An aspartate, the last of three in a row, sits on a loop of the DNA-binding transcriptional activator DcuR from Arenibacter. Just beyond it runs a helix bearing hydrophobic side chains and then lysines. This surface is the target for a 94-residue minibinder that meets it mainly with two helices.

Target sequence: MTYRLLQIDDDPVILFLHDKLLSKYTNSKIGQFENGKLVLDYILQNKDPNKHFMLLLDINMPVMNGWEFMDEISNYELKNNIKAIILTSSADNTDLKKSKTYPNVVNYIQKPLTREKIEKIPLLMKYLELTE

Starting binder: SPRRRGMTREEDNAELIESFLGMFRENRKYTKHQLRRLVNILQEVLGLREEAREAEAVLREVEELDLGEEEEERKKERVVDILIRVLLEARRRQ

The two are predicted to dock like this:
């Protein structure tokens, strides 16, 4: 089993901050992608029943947004290998309710991440510890 | 093997401060949305809400007023200057 953490966000400031924060908990490089299409292509190129991905997934992105991405992975035999934490700029109740319709969305968090938010998500900490 | 954490909160903040100062040395041009992210980071991640109050106020003018291009760029530059000053002062207190 291999575990990987990926960031998907079109905001380079967020990617920069989150890379600095998350790297305190792992020795492995954390993948970064600017939209859902890029990360989908990456995951498909690395398709393997033994590879597991945790995604820190922004919703509002160009090309392919986070919801479109989540819908696309439902069309492949990948939804059991992918867990997502939705990162949002606001606490929109509509987006929170929509996130709950996806069984592989394991958390919904307002950006930015902080050390406290990271340490309070046991599954994220597990992926940081196990990531290669 | 993974390492859980190699640093205290204070050491983490010091490293983040240096990282952001480095980022500003490489790039001084930001969109107003990026500046909103940066102000929020100083306030929420670094705990510098009071120190960032001036930057917050100037940024709100950029976000809420219909400024001309020259004035908008001037105010965005001022936000960056304030954020750098706040980070340098925070580093000094380390």
């Amino acid at each position: 089993m291999t575990y990987r953490l990926l960031q998907i966000d079109d905001d380079p400031v967020i990617l920069f901050l989150h890379d600095k924060l998350l790297s305190k908990y792992t020795n492995s490089k954390i993948g970064q992608f600017e939209n859902g299409k890029l990360v989908l292509d990456y995951i498909l190129q690395n398709k393997d029943p033994n590879k597991h991905f945790m995604l820190l997934l922004d919703i509002n992105m160009p090309v392919m947004n986070g919801w479109e991405f989540m819908d696309e992975i439902s069309n492949y035999e990948l939804k059991n290998n992918i867990k997502a934490i939705i990162l949002t700029s606001s606490a929109d109740n509509t987006d929170l309710k929509k996130s709950k319709t996806y069984p592989n969305v394991v958390n919904y968090i307002q950006k930015p991440l902080t050390r406290e938010k990271i340490e309070k998500i046991p599954l994220l900490m597990k992926y940081l510890e196990l990531t290669e | 093997s993974p390492r859980r954490r190699g640093m205290t909160r204070e050491e983490d903040n010091a490293e983040l401060i240096e990282s952001f100062l480095g980022m500003f040395r490489e790039n001084r041009k930001y969109t107003k949305h990026q500046l909103r992210r940066l102000v929020n980071i100083l306030q929420e991640v670094l705990g510098l809400r009071e120190e960032a109050r001036e930057a917050e106020a100037v940024l709100r003018e950029v976000e809420e007023l219909d400024l001309g291009e020259e004035e908008e760029e001037r105010k965005k530059e001022r936000v960056v200057d304030i954020l750098i000053r706040v980070l340098l002062e925070a580093r000094r207190r380390q």

Every structure and binding effect described here is computed, and nothing has been measured. Substitutions are always in the binder, and each mutant is made from and compared with the current lead, the best design so far.

What does R37N do? Arg37, on binder helix 2, forms a salt bridge with target Asp11, touches Val13 and Ile14, and lies near Lys111.

Result: The mutant is predicted to bind much more tightly and becomes the current lead. The binder shifts, and its Asn37 hydrogen-bonds to target Asp11 and Ser89 while still touching Ile14. A short, neutral amide probably satisfies the aspartate without repelling the nearby lysine.

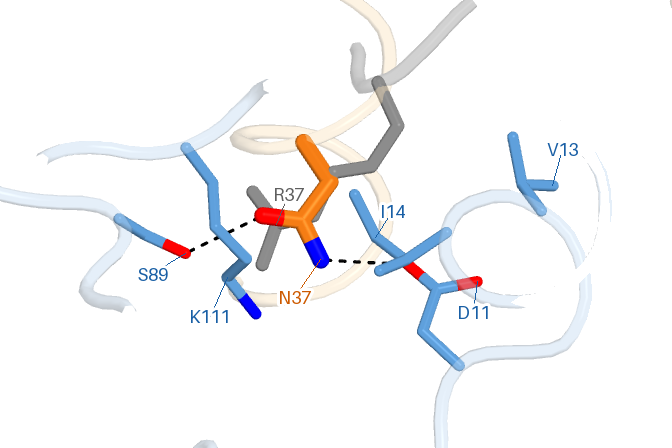
R37N, with the old side chain gray, the new one orange, and target Asp11, Val13, Ile14, Ser89 and Lys111 blue. Throughout, dashed lines are the polar contacts of just the one model drawn; the text goes by what most predictions agree on, which may be fewer bonds.

How does S19D fare? Ser19, on binder helix 1, rests against target Phe16.

Result: Predicted binding is about the same, so the lead stands. Asp19 keeps that contact and pairs with target Lys20, but helix 2 loses contacts with target Asn60 and Ser89, which may cancel the gain.

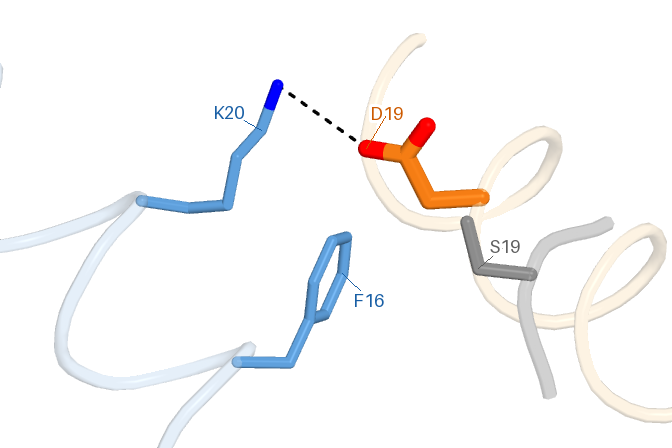
S19D beside target Phe16 and Lys20.

What follows from Q34I, given that Gln34 on binder helix 2 lies against target Asp11?

Result: The substitution is computed to be strongly unfavorable and is dropped. Ile34 touches target Pro12 and Val13 instead, and binder Phe20 and Met23 lose hydrophobic contacts. A branched, nonpolar side chain seems poorly suited to the edge of the acidic loop.

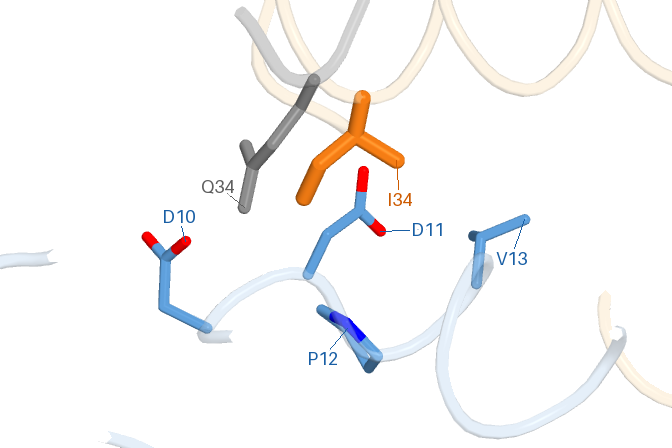
Q34I beside target Asp10, Asp11, Pro12 and Val13.

What happens with L38H and N40D together? On binder helix 2, Leu38 touches target Val13, and Asn40 hydrogen-bonds to the backbone of target Ser89 and Lys111.

Result: This mutant is predicted to bind more tightly, and both substitutions enter the lead. His38 hydrogen-bonds to target Asp11, Asp40 only grazes the target, and binder Gln34 gains a hydrogen bond to target Asp10. Better bonding to the acidic loop may outweigh the lost backbone bonds, though neither substitution can be credited alone.

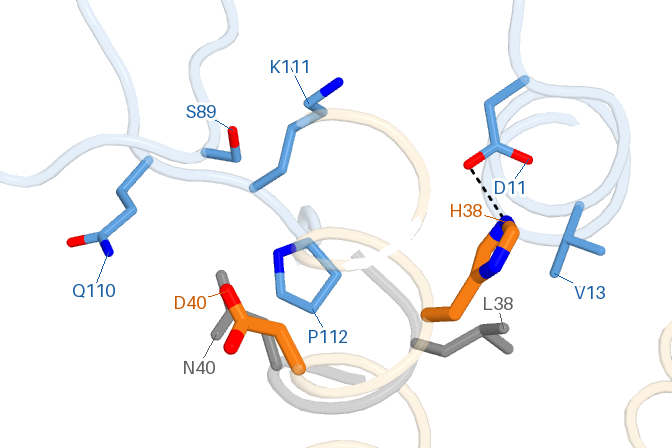
L38H and N40D with target Asp11, Val13, Ser89, Lys111 and Pro112.

How does V45L compare? Val45, on binder helix 2, sits against target Leu17 and Pro112.

Result: The mutant is predicted to bind more weakly, so valine stays. Leu45 reaches target Pro112 but no longer Leu17, suggesting that the compact valine fits better between them.

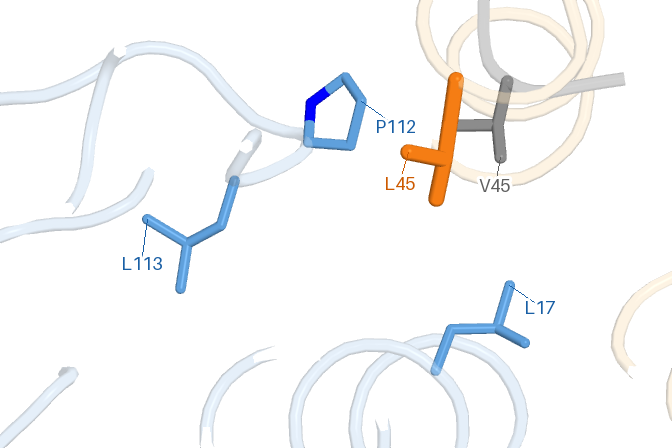
V45L near target Leu17, Pro112 and Leu113.

What comes of combining Q34D and N37M? Binder Gln34 hydrogen-bonds to target Asp10, including its backbone, and binder Asn37 to target Asp11 and Lys111.

Result: The pair is computed to be highly unfavorable and is not kept. In a shifted pose, Asp34 bonds to target Ser89, while Met37 lies against target Ile14, Ser89 and Lys111. Neither new side chain can donate a hydrogen bond to the aspartates, a likely cost that cannot be divided between them.

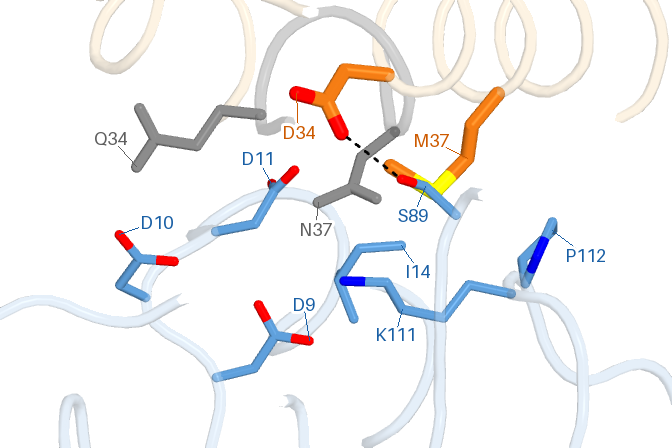
Q34D and N37M among target Asp10, Asp11, Ile14, Ser89 and Lys111.

What is the effect of R3L? Arg3, in the binder's N-terminal loop, just brushes target Lys24.

Result: Computed binding is essentially unchanged, and the lead is retained. Leu3 finds no lasting partner, so this position probably contributes little.

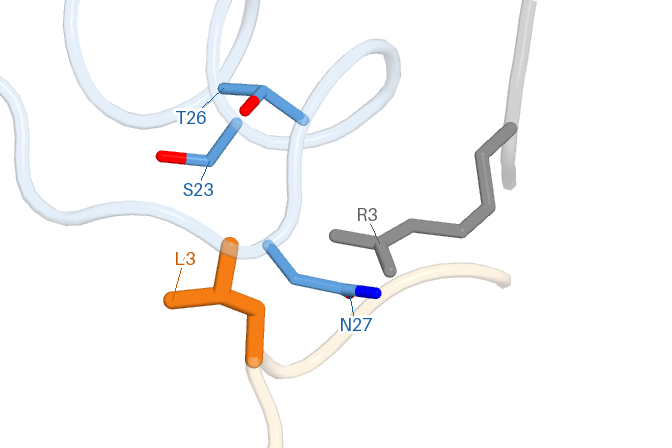
R3L, with the old binder overlaid on the new pose, near target Ser23, Thr26 and Asn27.

What does H33F do, where His33 on binder helix 2 leans on target Asn60?

Result: The substitution is computed to be neutral and is not carried forward. Phe33 touches the same asparagine, so in this lead one ring apparently stands in for the other.

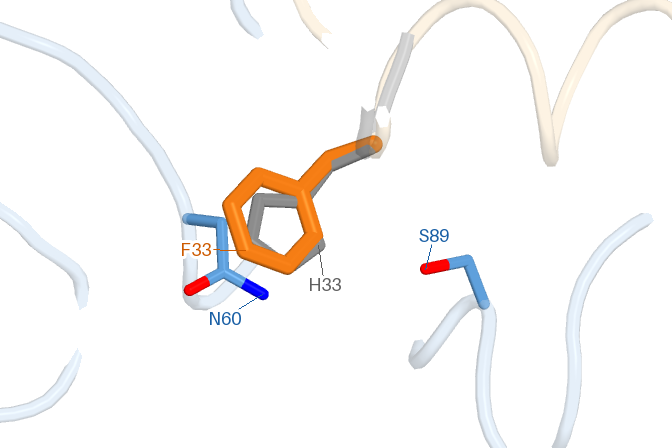
H33F beside target Asn60 and Ser89.

How do N27R and H38L fare together? Asn27, in a binder loop, has no stable contact with the target, while binder His38 hydrogen-bonds to target Asp11.

Result: The mutant is predicted to bind more weakly and is set aside. Arg27 skims target Pro12, Leu38 returns to target Val13, and the binder repositions. Losing the histidine's hydrogen bond is a plausible cause, though the arginine may contribute.

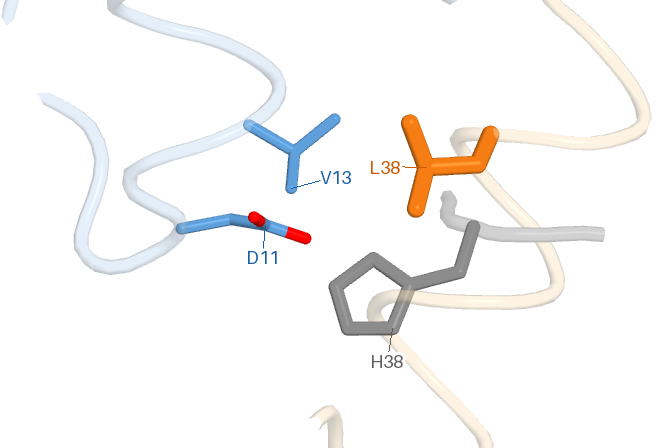
H38L beside target Asp11 and Val13.

What about E15Q with R36K? Glu15, on binder helix 1, touches target Phe16 and forms a salt bridge with Lys20. Arg36, on binder helix 2, touches target Ser89.

Result: Together they are computed to be unfavorable, and neither is kept. Lys36 preserves the serine contact, but Gln15 hardly reaches either former partner. The missing charge pair is the likelier explanation, although it is not tested alone.

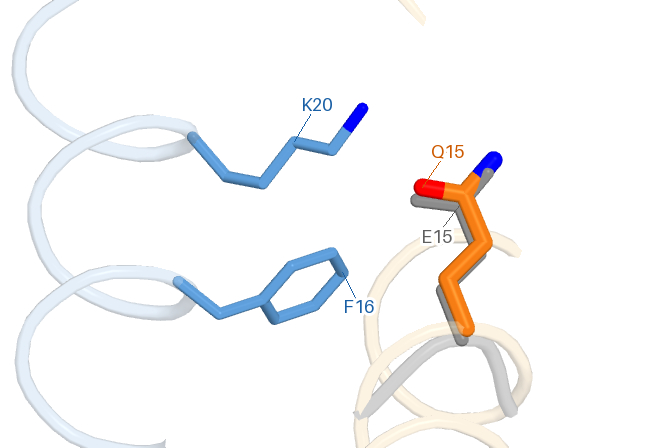
E15Q beside target Phe16 and Lys20.

How does S19D fare in the current lead, which now carries His38 and Asp40? Binder Ser19 still rests on target Phe16.

Result: The mutant is predicted to bind more tightly and takes over as the lead. Asp19 keeps the ring contact and again pairs with target Lys20, this time without the helix 2 losses. Binder Phe20 gains contact with target Leu17, and binder Met23 with target Phe16, although binder Glu15 and Leu16 leave that ring. The value of a salt bridge appears to depend on how the rest of the interface settles.

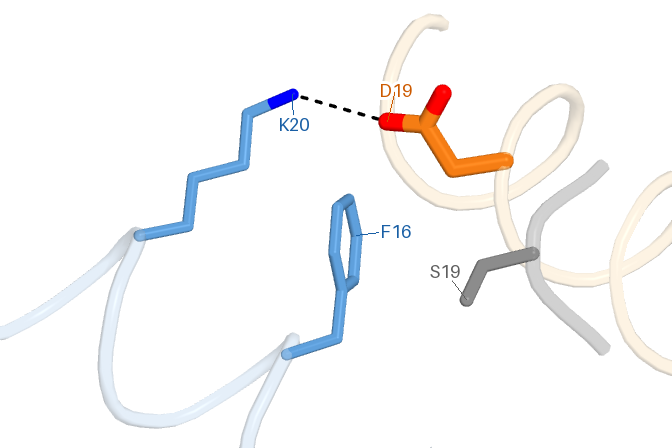
S19D with target Phe16 and Lys20.

What follows from L16P? Leu16, on binder helix 1, lies against target Leu17.

Result: This mutant is predicted to bind far more weakly and is dropped. Pro16 scarcely reaches target Leu17, the binder moves, and its Phe20 loses that leucine too. Proline lacks a backbone NH and probably distorts the helix.

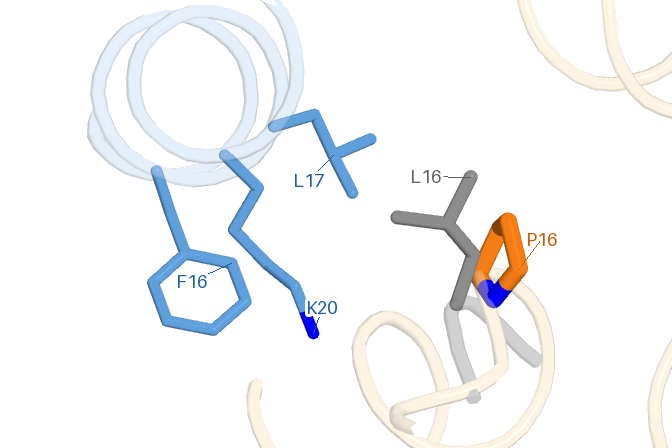
L16P near target Phe16, Leu17 and Lys20.

What is the effect of R4T? Arg4, in the binder's N-terminal loop, touches target Lys24.

Result: Predicted binding holds level, and the lead stays. Thr4 makes no persistent contact with the target, which suggests that the arginine's contact is dispensable.

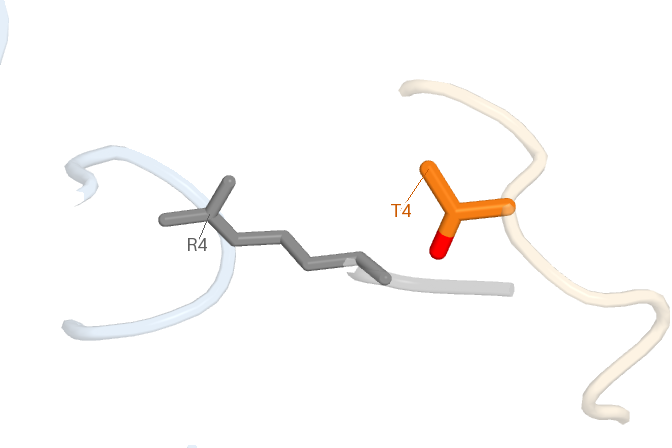
R4T, with the old binder overlaid on the new pose and no target residue close enough to draw.

What happens when R4I accompanies Q34V? Binder Arg4 touches target Lys24, while binder Gln34 hydrogen-bonds to target Asp10 and lies against Asp11.

Result: The combination is computed to be strongly unfavorable and is discarded. Ile4 loses hold of the target. Val34 still touches target Asp11 but makes no bonds to Asp10, and binder His38 loses its bond to the loop. Since threonine is tolerated at position 4, the loss of glutamine is probably the main cause.

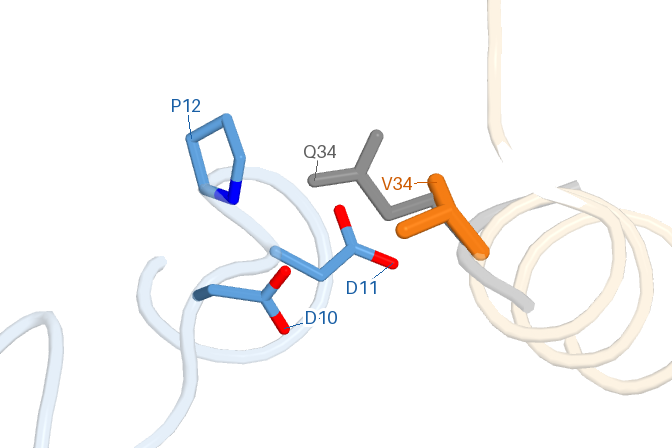
Q34V beside target Asp10, Asp11 and Pro12.

How do D12N and F20W compare with the lead? On binder helix 1, Asp12 forms a salt bridge with target Lys24, and Phe20 sits on target Val13 and Leu17.

Result: The mutant is predicted to bind more weakly, leaving the lead in place. Asn12 only grazes the lysine, Trp20 retains just the valine, and binder Asp19 loses its salt bridge with target Lys20. Lost charge, excess bulk or both could be responsible.

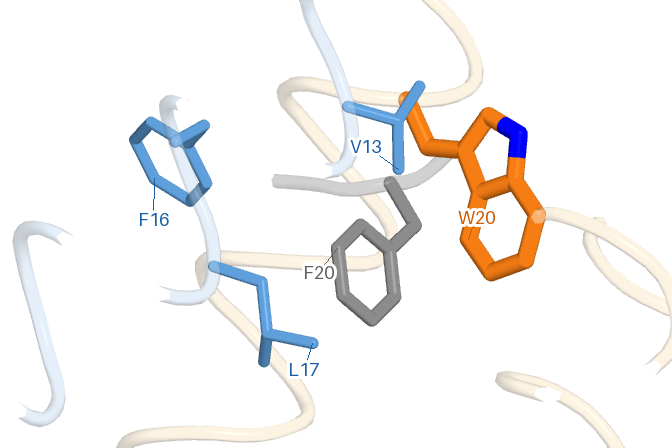
F20W near target Val13, Phe16 and Leu17.

What does H33F do in the current lead, which now carries Asp19? Binder His33 still leans on target Asn60.

Result: Here it is computed to be highly unfavorable, so histidine stays. Phe33 keeps the asparagine contact, yet binder Leu16 and Phe20 lose target Leu17, and binder Asp19 loses its salt bridge with target Lys20. The local contacts do not explain these distant losses, or why the same substitution is neutral in the earlier lead.

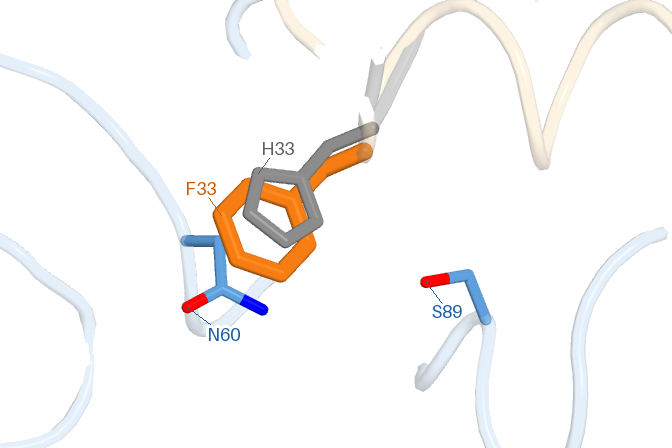
H33F with target Asn60 and Ser89.

The best design overall carries S19D, R37N, L38H and N40D, and is predicted to bind much more tightly than the starting binder.

Final binder: SPRRRGMTREEDNAELIEDFLGMFRENRKYTKHQLRNHVDILQEVLGLREEAREAEAVLREVEELDLGEEEEERKKERVVDILIRVLLEARRRQ

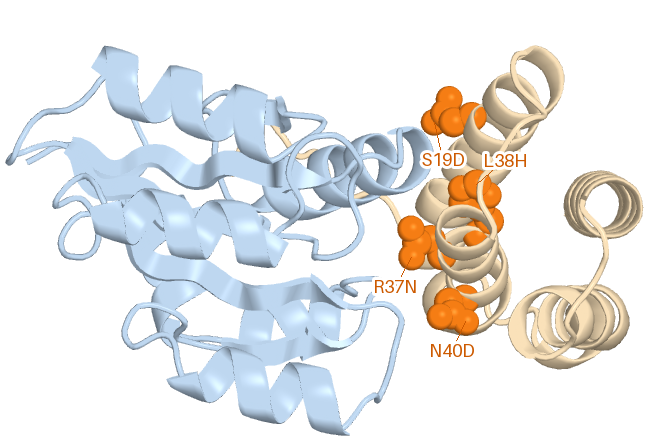
The final complex, with the target pale blue, the binder pale orange, and side chains that differ from the start as orange spheres.

Against this target, the predictions favor hydrogen-bond donors on binder helix 2: Gln34 facing target Asp10, and Asn37 and His38 facing target Asp11. The clearest preference is for a short, neutral amide over arginine at position 37, close to target Lys111. On binder helix 1 they favor acids, with Glu15 and Asp19 meeting target Lys20 and Asp12 meeting target Lys24, though only Asp19 is tested alone and its benefit depends on context.

The target's hydrophobic patch, formed by Val13, Phe16, Leu17 and Pro112, is covered by binder Leu16, Phe20, Met23, Ile41 and Val45, and the mutants with larger side chains at 20 or 45 are predicted to bind more weakly. Binder positions 3 and 4 appear tolerant. The predictions argue against proline within helix 1, branched hydrophobic residues at 34, and phenylalanine at 33 once Asp19 is present.